The starting design is a 65-residue minibinder that lays its first strand and first helix against a carbonic anhydrase from Clostridia. The strand pairs with a strand near the C-terminal end of the target sequence, and the helix lies alongside, reaching across to a target loop and helix. Both the complexes and the binding outcomes described here are computed, with nothing measured at the bench.

Target sequence: MSRCHACVLTCMDYRIQYPVSRWLENKGLKENYDYIALPGASRNFLSEGKVAMIETSIRLHQIKEVYLIHHEDCGAYGLGNLPVEEQLKRQEEDMRQAAQVIKARYPHLVIHLVFVHLDGSILEV

Starting binder: GRVRVTVDLSALRGNPRLAARTRRRLARRLAGADEFSVEYSGAPSPRVARSFDRGLRARVRRLRQ

This is the structural model for those sequences.
Amino acid sequence: MSRCHACVLTCMDYRIQYPVSRWLENKGLKENYDYIALPGASRNFLSEGKVAMIETSIRLHQIKEVYLIHHEDCGAYGLGNLPVEEQLKRQEEDMRQAAQVIKARYPHLVIHLVFVHLDGSILEV
Amino acid sequence: GRVRVTVDLSALRGNPRLAARTRRRLARRLAGADEFSVEYSGAPSPRVARSFDRGLRARVRRLRQ
């Protein structure tokens, strides 16, 4: 039975791929997470209960943690002209709502909400 | 709430304007948190990381007044 520790749901944006991968390795997750990259990341969980995107990871790899990773200047949000604090506020609201959707069905999962700035600094909220 | 931040100092490329901007942005976010911790990577020396951290925490204290 194949197992890994985490499922990472992040944005497809090329600018954050390397910072995110380094950050995850520094957390001890090298070769130990499933990776899902979609425009808008966890925004895709809102309103429809679309936890299906991570359910394969839960069922087949018995993950313990979920990382929802959003970033500054996300094209799916189209808010890049706003101050980064406004971008974060809007995306944090969505991440928290997505976490609630996941927790409702899988209350045992530890969920991390992460925001990546384009200077490479990474905020966990 | 609790906020955790990771700062890759190598990504700042030794650019003092980028470092100052990053510090200001982080301080605004951290000043509103109940608790926070900061982790540093990519520093050319521990002294560089301590200097950045000292400036960050001083700015957070100012914003909380």

Along the binder strand, R4 and T6 make backbone hydrogen bonds to target E124 and I122, respectively. The R4 side chain also forms a salt bridge with E124, while T6 packs against and hydrogen-bonds to target W23. Binder V3 rests on target L123, and binder D8 pairs with target R22. From the binder helix, T22 hydrogen-bonds to target D119, and R25, R28 and R29 form salt bridges with the target's D119, E85 and E92. Each mutant is compared with the parent sequence, meaning the best design up to that point.

Against the target, R25→G makes for a worse predicted binder. In the parent sequence this helix arginine lies against target V84 and H117, hydrogen-bonds to H117 and S121, and pairs with D119. Glycine offers none of that and is a poor helix former, either of which could explain why the mutant cannot be placed with confidence. R25 stays.

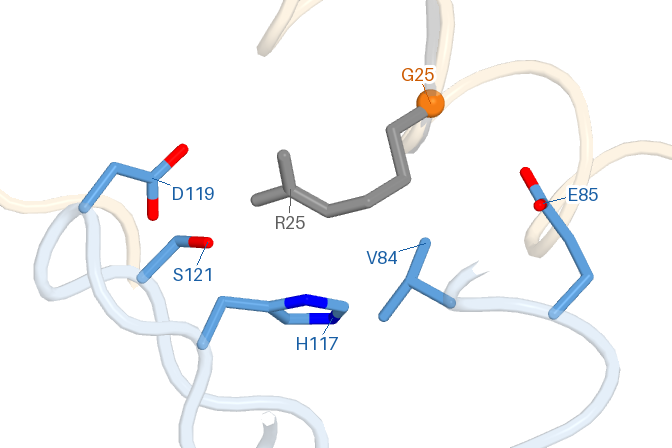
R25→G laid onto the parent's pose, with the old side chain in gray, the new residue in orange, and target V84, E85, H117, D119 and S121 in blue. The close-ups each come from a single predicted structure, whose polar contacts are dashed; the text follows the consensus of the predictions, so the two can differ.

R4→K, applied to the binder strand, yields a binder predicted to be about equivalent to the parent sequence. Lysine keeps the positive charge opposite target E124, and the backbone hydrogen bond should not need arginine. That is only an inference, since the mutant's position on the target is uncertain. The mutation is not kept.

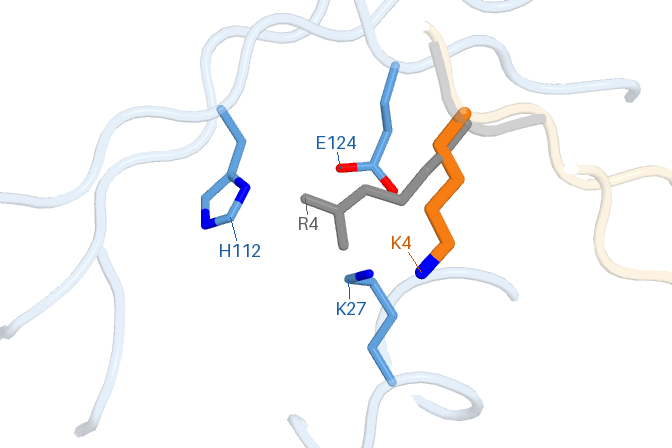
R4→K with target K27, H112 and E124.

If we introduce T22→R, what we expect to see is looser binding. The helix threonine sits against target D119 and hydrogen-bonds to it. Arginine would complement that charge, but it is probably too long for such a close contact, and no dependable binding position emerges. The threonine remains.

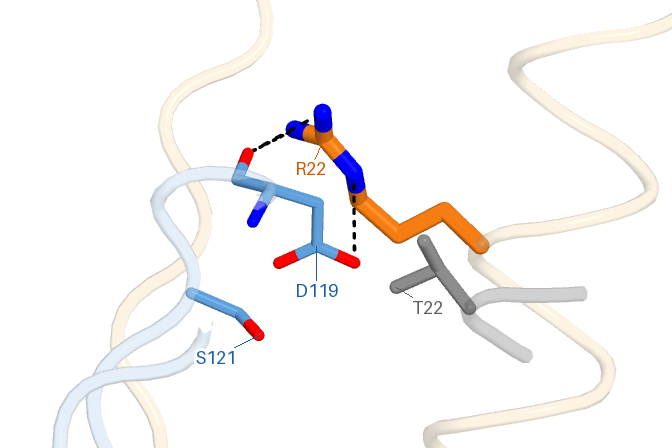
T22→R beside target D119 and S121.

The model says T6→I weakens the interface with the target. Isoleucine keeps the β-branched shape that suits a strand but lacks the hydroxyl, the likely hydrogen-bond partner of target W23. The mutant's contacts are unresolved, though the result suggests that hydrophobic packing is not enough here. T6 is retained.

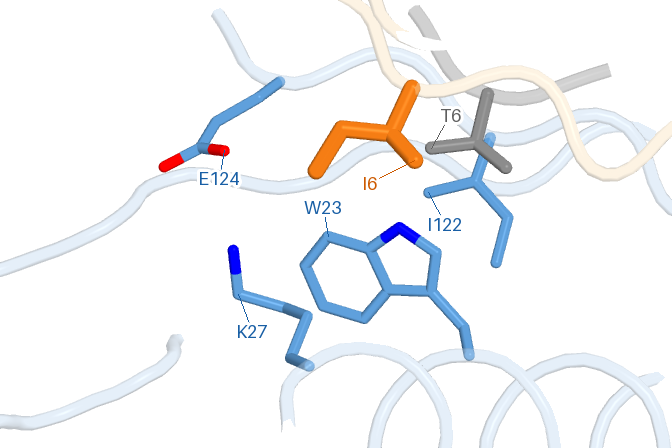
T6→I with target W23, K27, I122 and E124.

With T6→D, the predicted interaction is undermined. Aspartate can accept hydrogen bonds, but it favors strands less and would put a charge against the ring of target W23, next to the backbone pairing with I122. The model finds no convincing placement. Threonine, which stays, seems to be useful for its shape as well as its polarity.

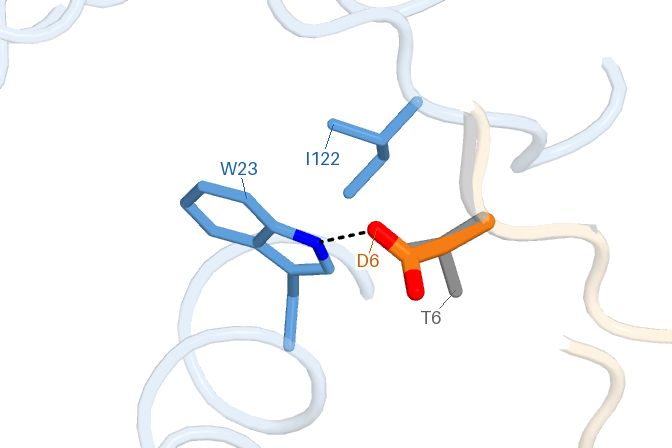
T6→D next to target W23 and I122.

Against the target, G32→E makes for a better binder in the prediction. Neither glycine nor glutamate holds a steady contact with the target from this helix position, so the contacts do not explain the gain. Glutamate may simply stabilize an arginine-rich helix better than flexible glycine does. This mutant becomes the parent sequence.

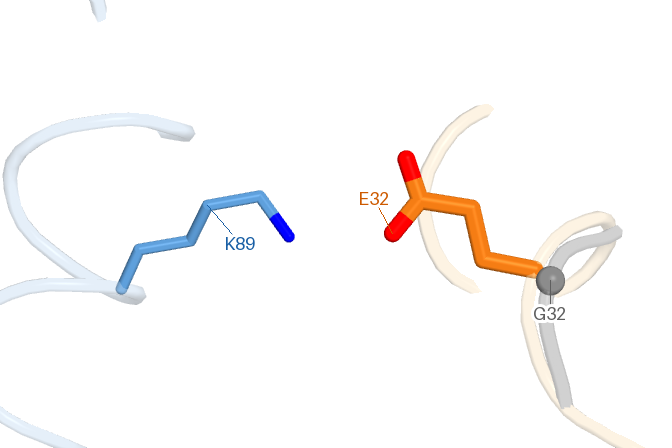
G32→E shown with target K89.

R28→H, applied to this new parent, yields what is computed to be a looser binder. The arginine reaches from the helix to form a salt bridge with target E85. Histidine is shorter and mostly neutral, so it probably gives up that bridge with little in return, although its placement is too uncertain to tell. It is set aside.

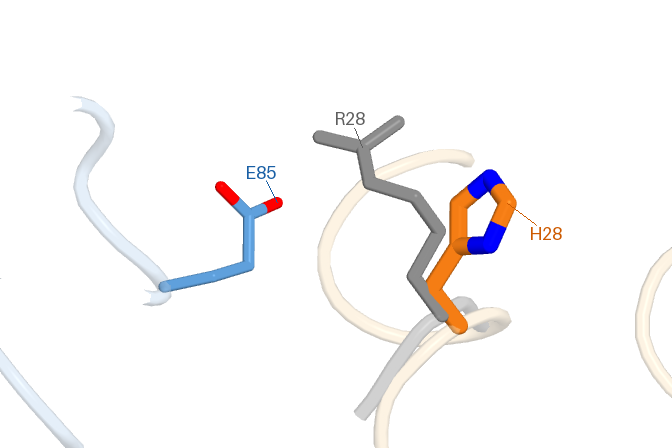
R28→H opposite target E85.

If we introduce T6→I again, now with binder E32 present, the prediction is much looser binding. The parent's threonine still engages target W23 and pairs with the I122 backbone, whereas the mutant again has no well-defined position. Whatever E32 contributes, it apparently cannot make up for the missing hydroxyl, and T6 stays.

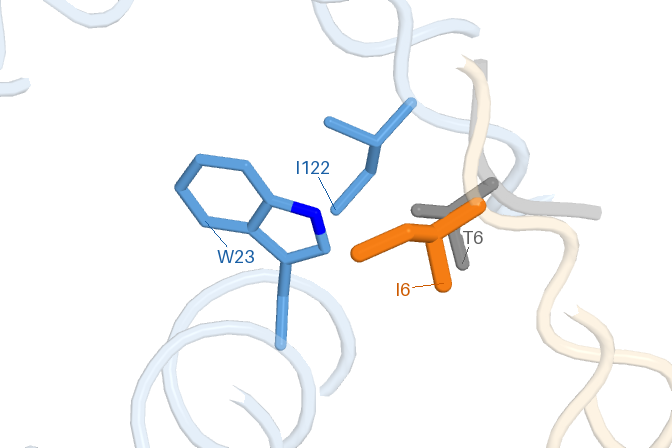
T6→I with target W23 and I122.

The model says T6→P greatly weakens the interface. Proline lacks both the hydroxyl for target W23 and a backbone NH, and its ring fits poorly within a paired strand. It probably disrupts the pairing with target I122 as well, which would account for the absence of a reliable complex. The parent sequence is unchanged.

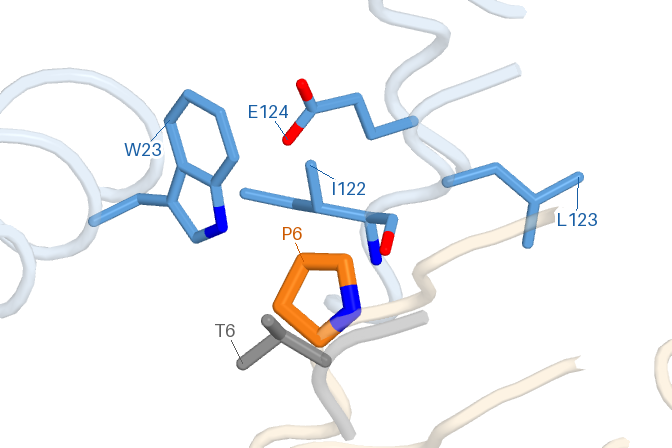
T6→P laid onto the parent's pose, with target W23, I122, L123 and E124.

With L26→P and E32→H together, the modelled interaction is severely undermined. Binder L26 had rested against target S121, while E32 had no steady partner on the target, and the double mutant cannot be positioned reliably. A proline in mid-helix is the obvious suspect, but the helpful glutamate disappears too, so the blame cannot be assigned. Neither mutation is kept.

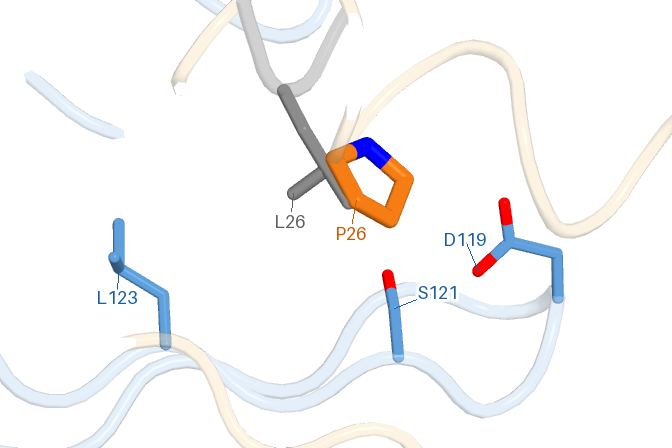
L26→P with target D119, S121 and L123.

Against the target, V5→A makes for a better predicted binder. The strand valine packed against target L123, whereas alanine only grazes I122 and L123. Around it, binder V3 picks up target V125, and binder L26 moves from target S121 to L123. The smaller side chain may leave its neighbors room to settle onto this hydrophobic patch. A5 joins E32 in the parent sequence.

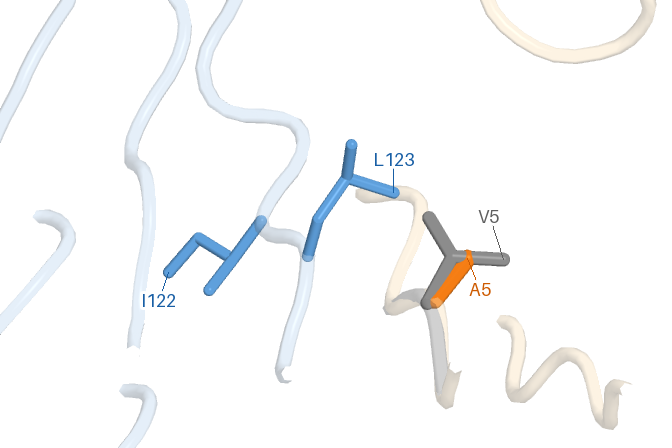
V5→A beside target I122 and L123.

R28→Y, applied to that parent, yields a binder predicted to be far tighter. The salt bridge to target E85 gives way to tyrosine packing against the same residue. Binder L26 regains target S121, and binder R29 reaches target V125, though it also comes near the like charge of target R96. Binder R25 loses its packing on target V84 and its bridge to D119. Since histidine did worse than arginine in an earlier parent, the benefit may come from tyrosine's broader, more hydrophobic ring and the accompanying rearrangement. Y28 is carried forward.

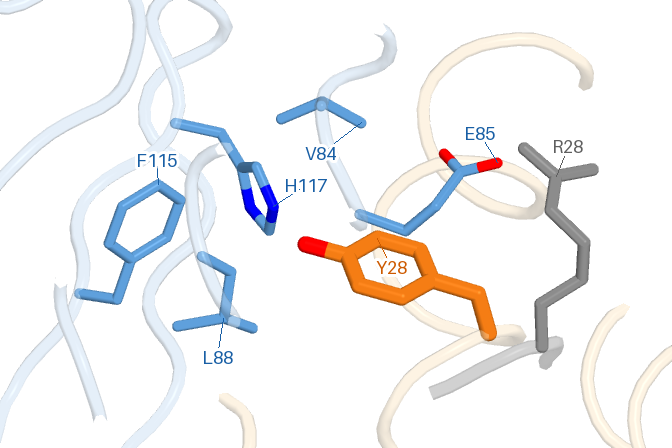
R28→Y among target V84, E85, L88, F115 and H117.

If we introduce R25→E and L30→H, we expect much looser binding. In the current parent, binder R25 bridges to target E72 and engages H117 through packing and a backbone hydrogen bond, while binder L30 lies on target L123. Glutamate would face an acidic neighborhood, and histidine would bring a polar ring to a hydrophobic contact. Either could do the damage, and there is no trustworthy structure of the mutant to consult. Both are dropped.

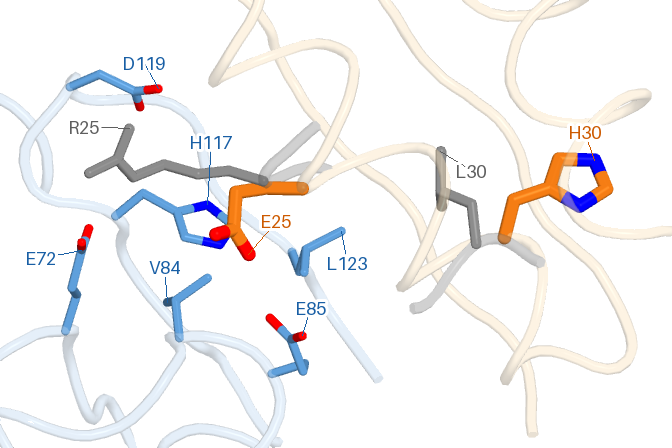
R25→E and L30→H laid onto the parent's pose, with target E72, V84, E85, H117, D119 and L123.

The model says A11→R together with R25→L strengthens the interface. In a binder loop, A11 only brushed target D119, whereas the arginine hydrogen-bonds to that residue's backbone and packs against G120. On the helix, L25 gives up the bridge to target E72 and the hydrogen bond to H117, and packs against V84 and H117. Binder R21 now takes over E72, and binder L18 settles against target D119. The gain may reflect better coverage of the target loop, a nonpolar fit at position 25, or both. Neither mutation is tested alone, and both enter the parent sequence.

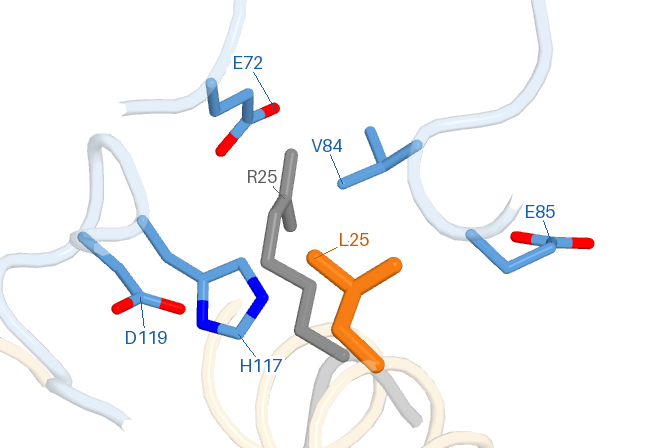
R25→L with target E72, V84, E85, H117 and D119.

With L26→I, the computed interaction is undermined. Isoleucine touches the same target residues as leucine, S121 and L123, so the contacts alone give no explanation. Its β-branch may sit less comfortably in the helix or fill the space less well. Leucine stays.

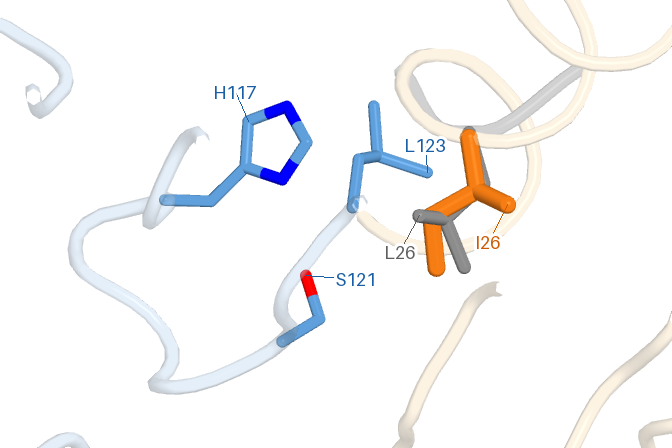
L26→I with target H117, S121 and L123.

Against the target, R4→D makes for an essentially unchanged binder in the prediction. By now R4 holds target E124 only through the backbone hydrogen bond, and aspartate preserves it despite the reversed charge. Taken with the lysine result, this suggests that the main chain does the work at this position. The parent sequence keeps R4.

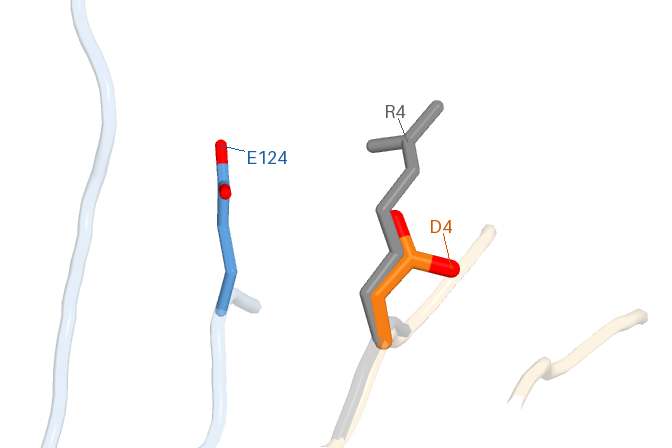
R4→D opposite target E124.

R21→Q, applied to the same parent, yields a far looser binder in the model. The helix arginine forms a salt bridge with target E72, while the shorter, neutral glutamine finds no lasting contact. With leucine at binder position 25, R21 has presumably become the side chain that satisfies this acid. The mutation is not kept.

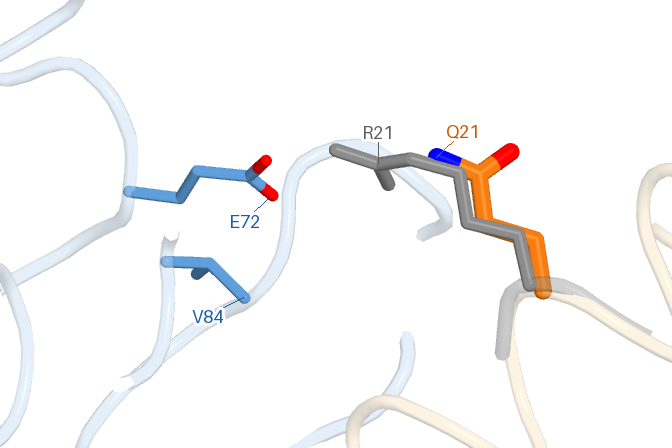
R21→Q with target E72 and V84.

The best design overall carries V5→A, A11→R, R25→L, R28→Y and G32→E. It is predicted to bind far better than the starting design, and its interface is modelled with confidence.

Final binder: GRVRATVDLSRLRGNPRLAARTRRLLAYRLAEADEFSVEYSGAPSPRVARSFDRGLRARVRRLRQ

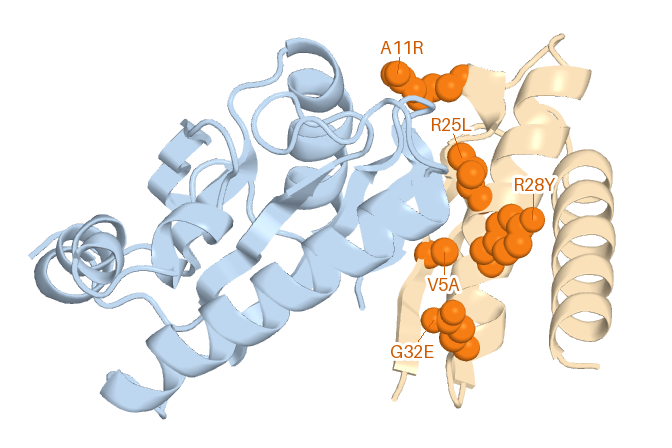
The whole final complex, with the target in pale blue, the binder in pale orange, and side chains that differ from the start as orange spheres.

What the predictions favor against this target is a paired strand beside a helix that mixes packing with well-placed positive charges. On the strand, binder positions 4 and 6 supply backbone hydrogen bonds to target E124 and I122. Position 4 tolerates either charge, but position 6 prefers threonine, apparently for both its hydroxyl and its shape against target W23. A small residue is favored at position 5, with binder V3 resting on target V125.

On the helix, the favored packing residues are L25 against target V84 and H117, L26 against target S121 and L123, and Y28 against target E85. Binder R21 and R29 pair with target E72 and E92, although only R21 is tested by mutation. The target loop at D119 and G120 is held by the binder's compact T22, along with L18 and the loop residue R11, whose benefit is seen only in combination with L25. Glutamate is preferred to glycine at binder position 32, even without a steady contact.

The predictions argue against removing the charge at binder position 21 once it pairs with target E72, and against arginine at 22, glycine at 25, isoleucine at 26, histidine at 28, or isoleucine, aspartate or proline at 6. Proline within the helix, an acid at 25 and histidine at 30 or 32 also look best avoided, though that evidence comes only from double mutants.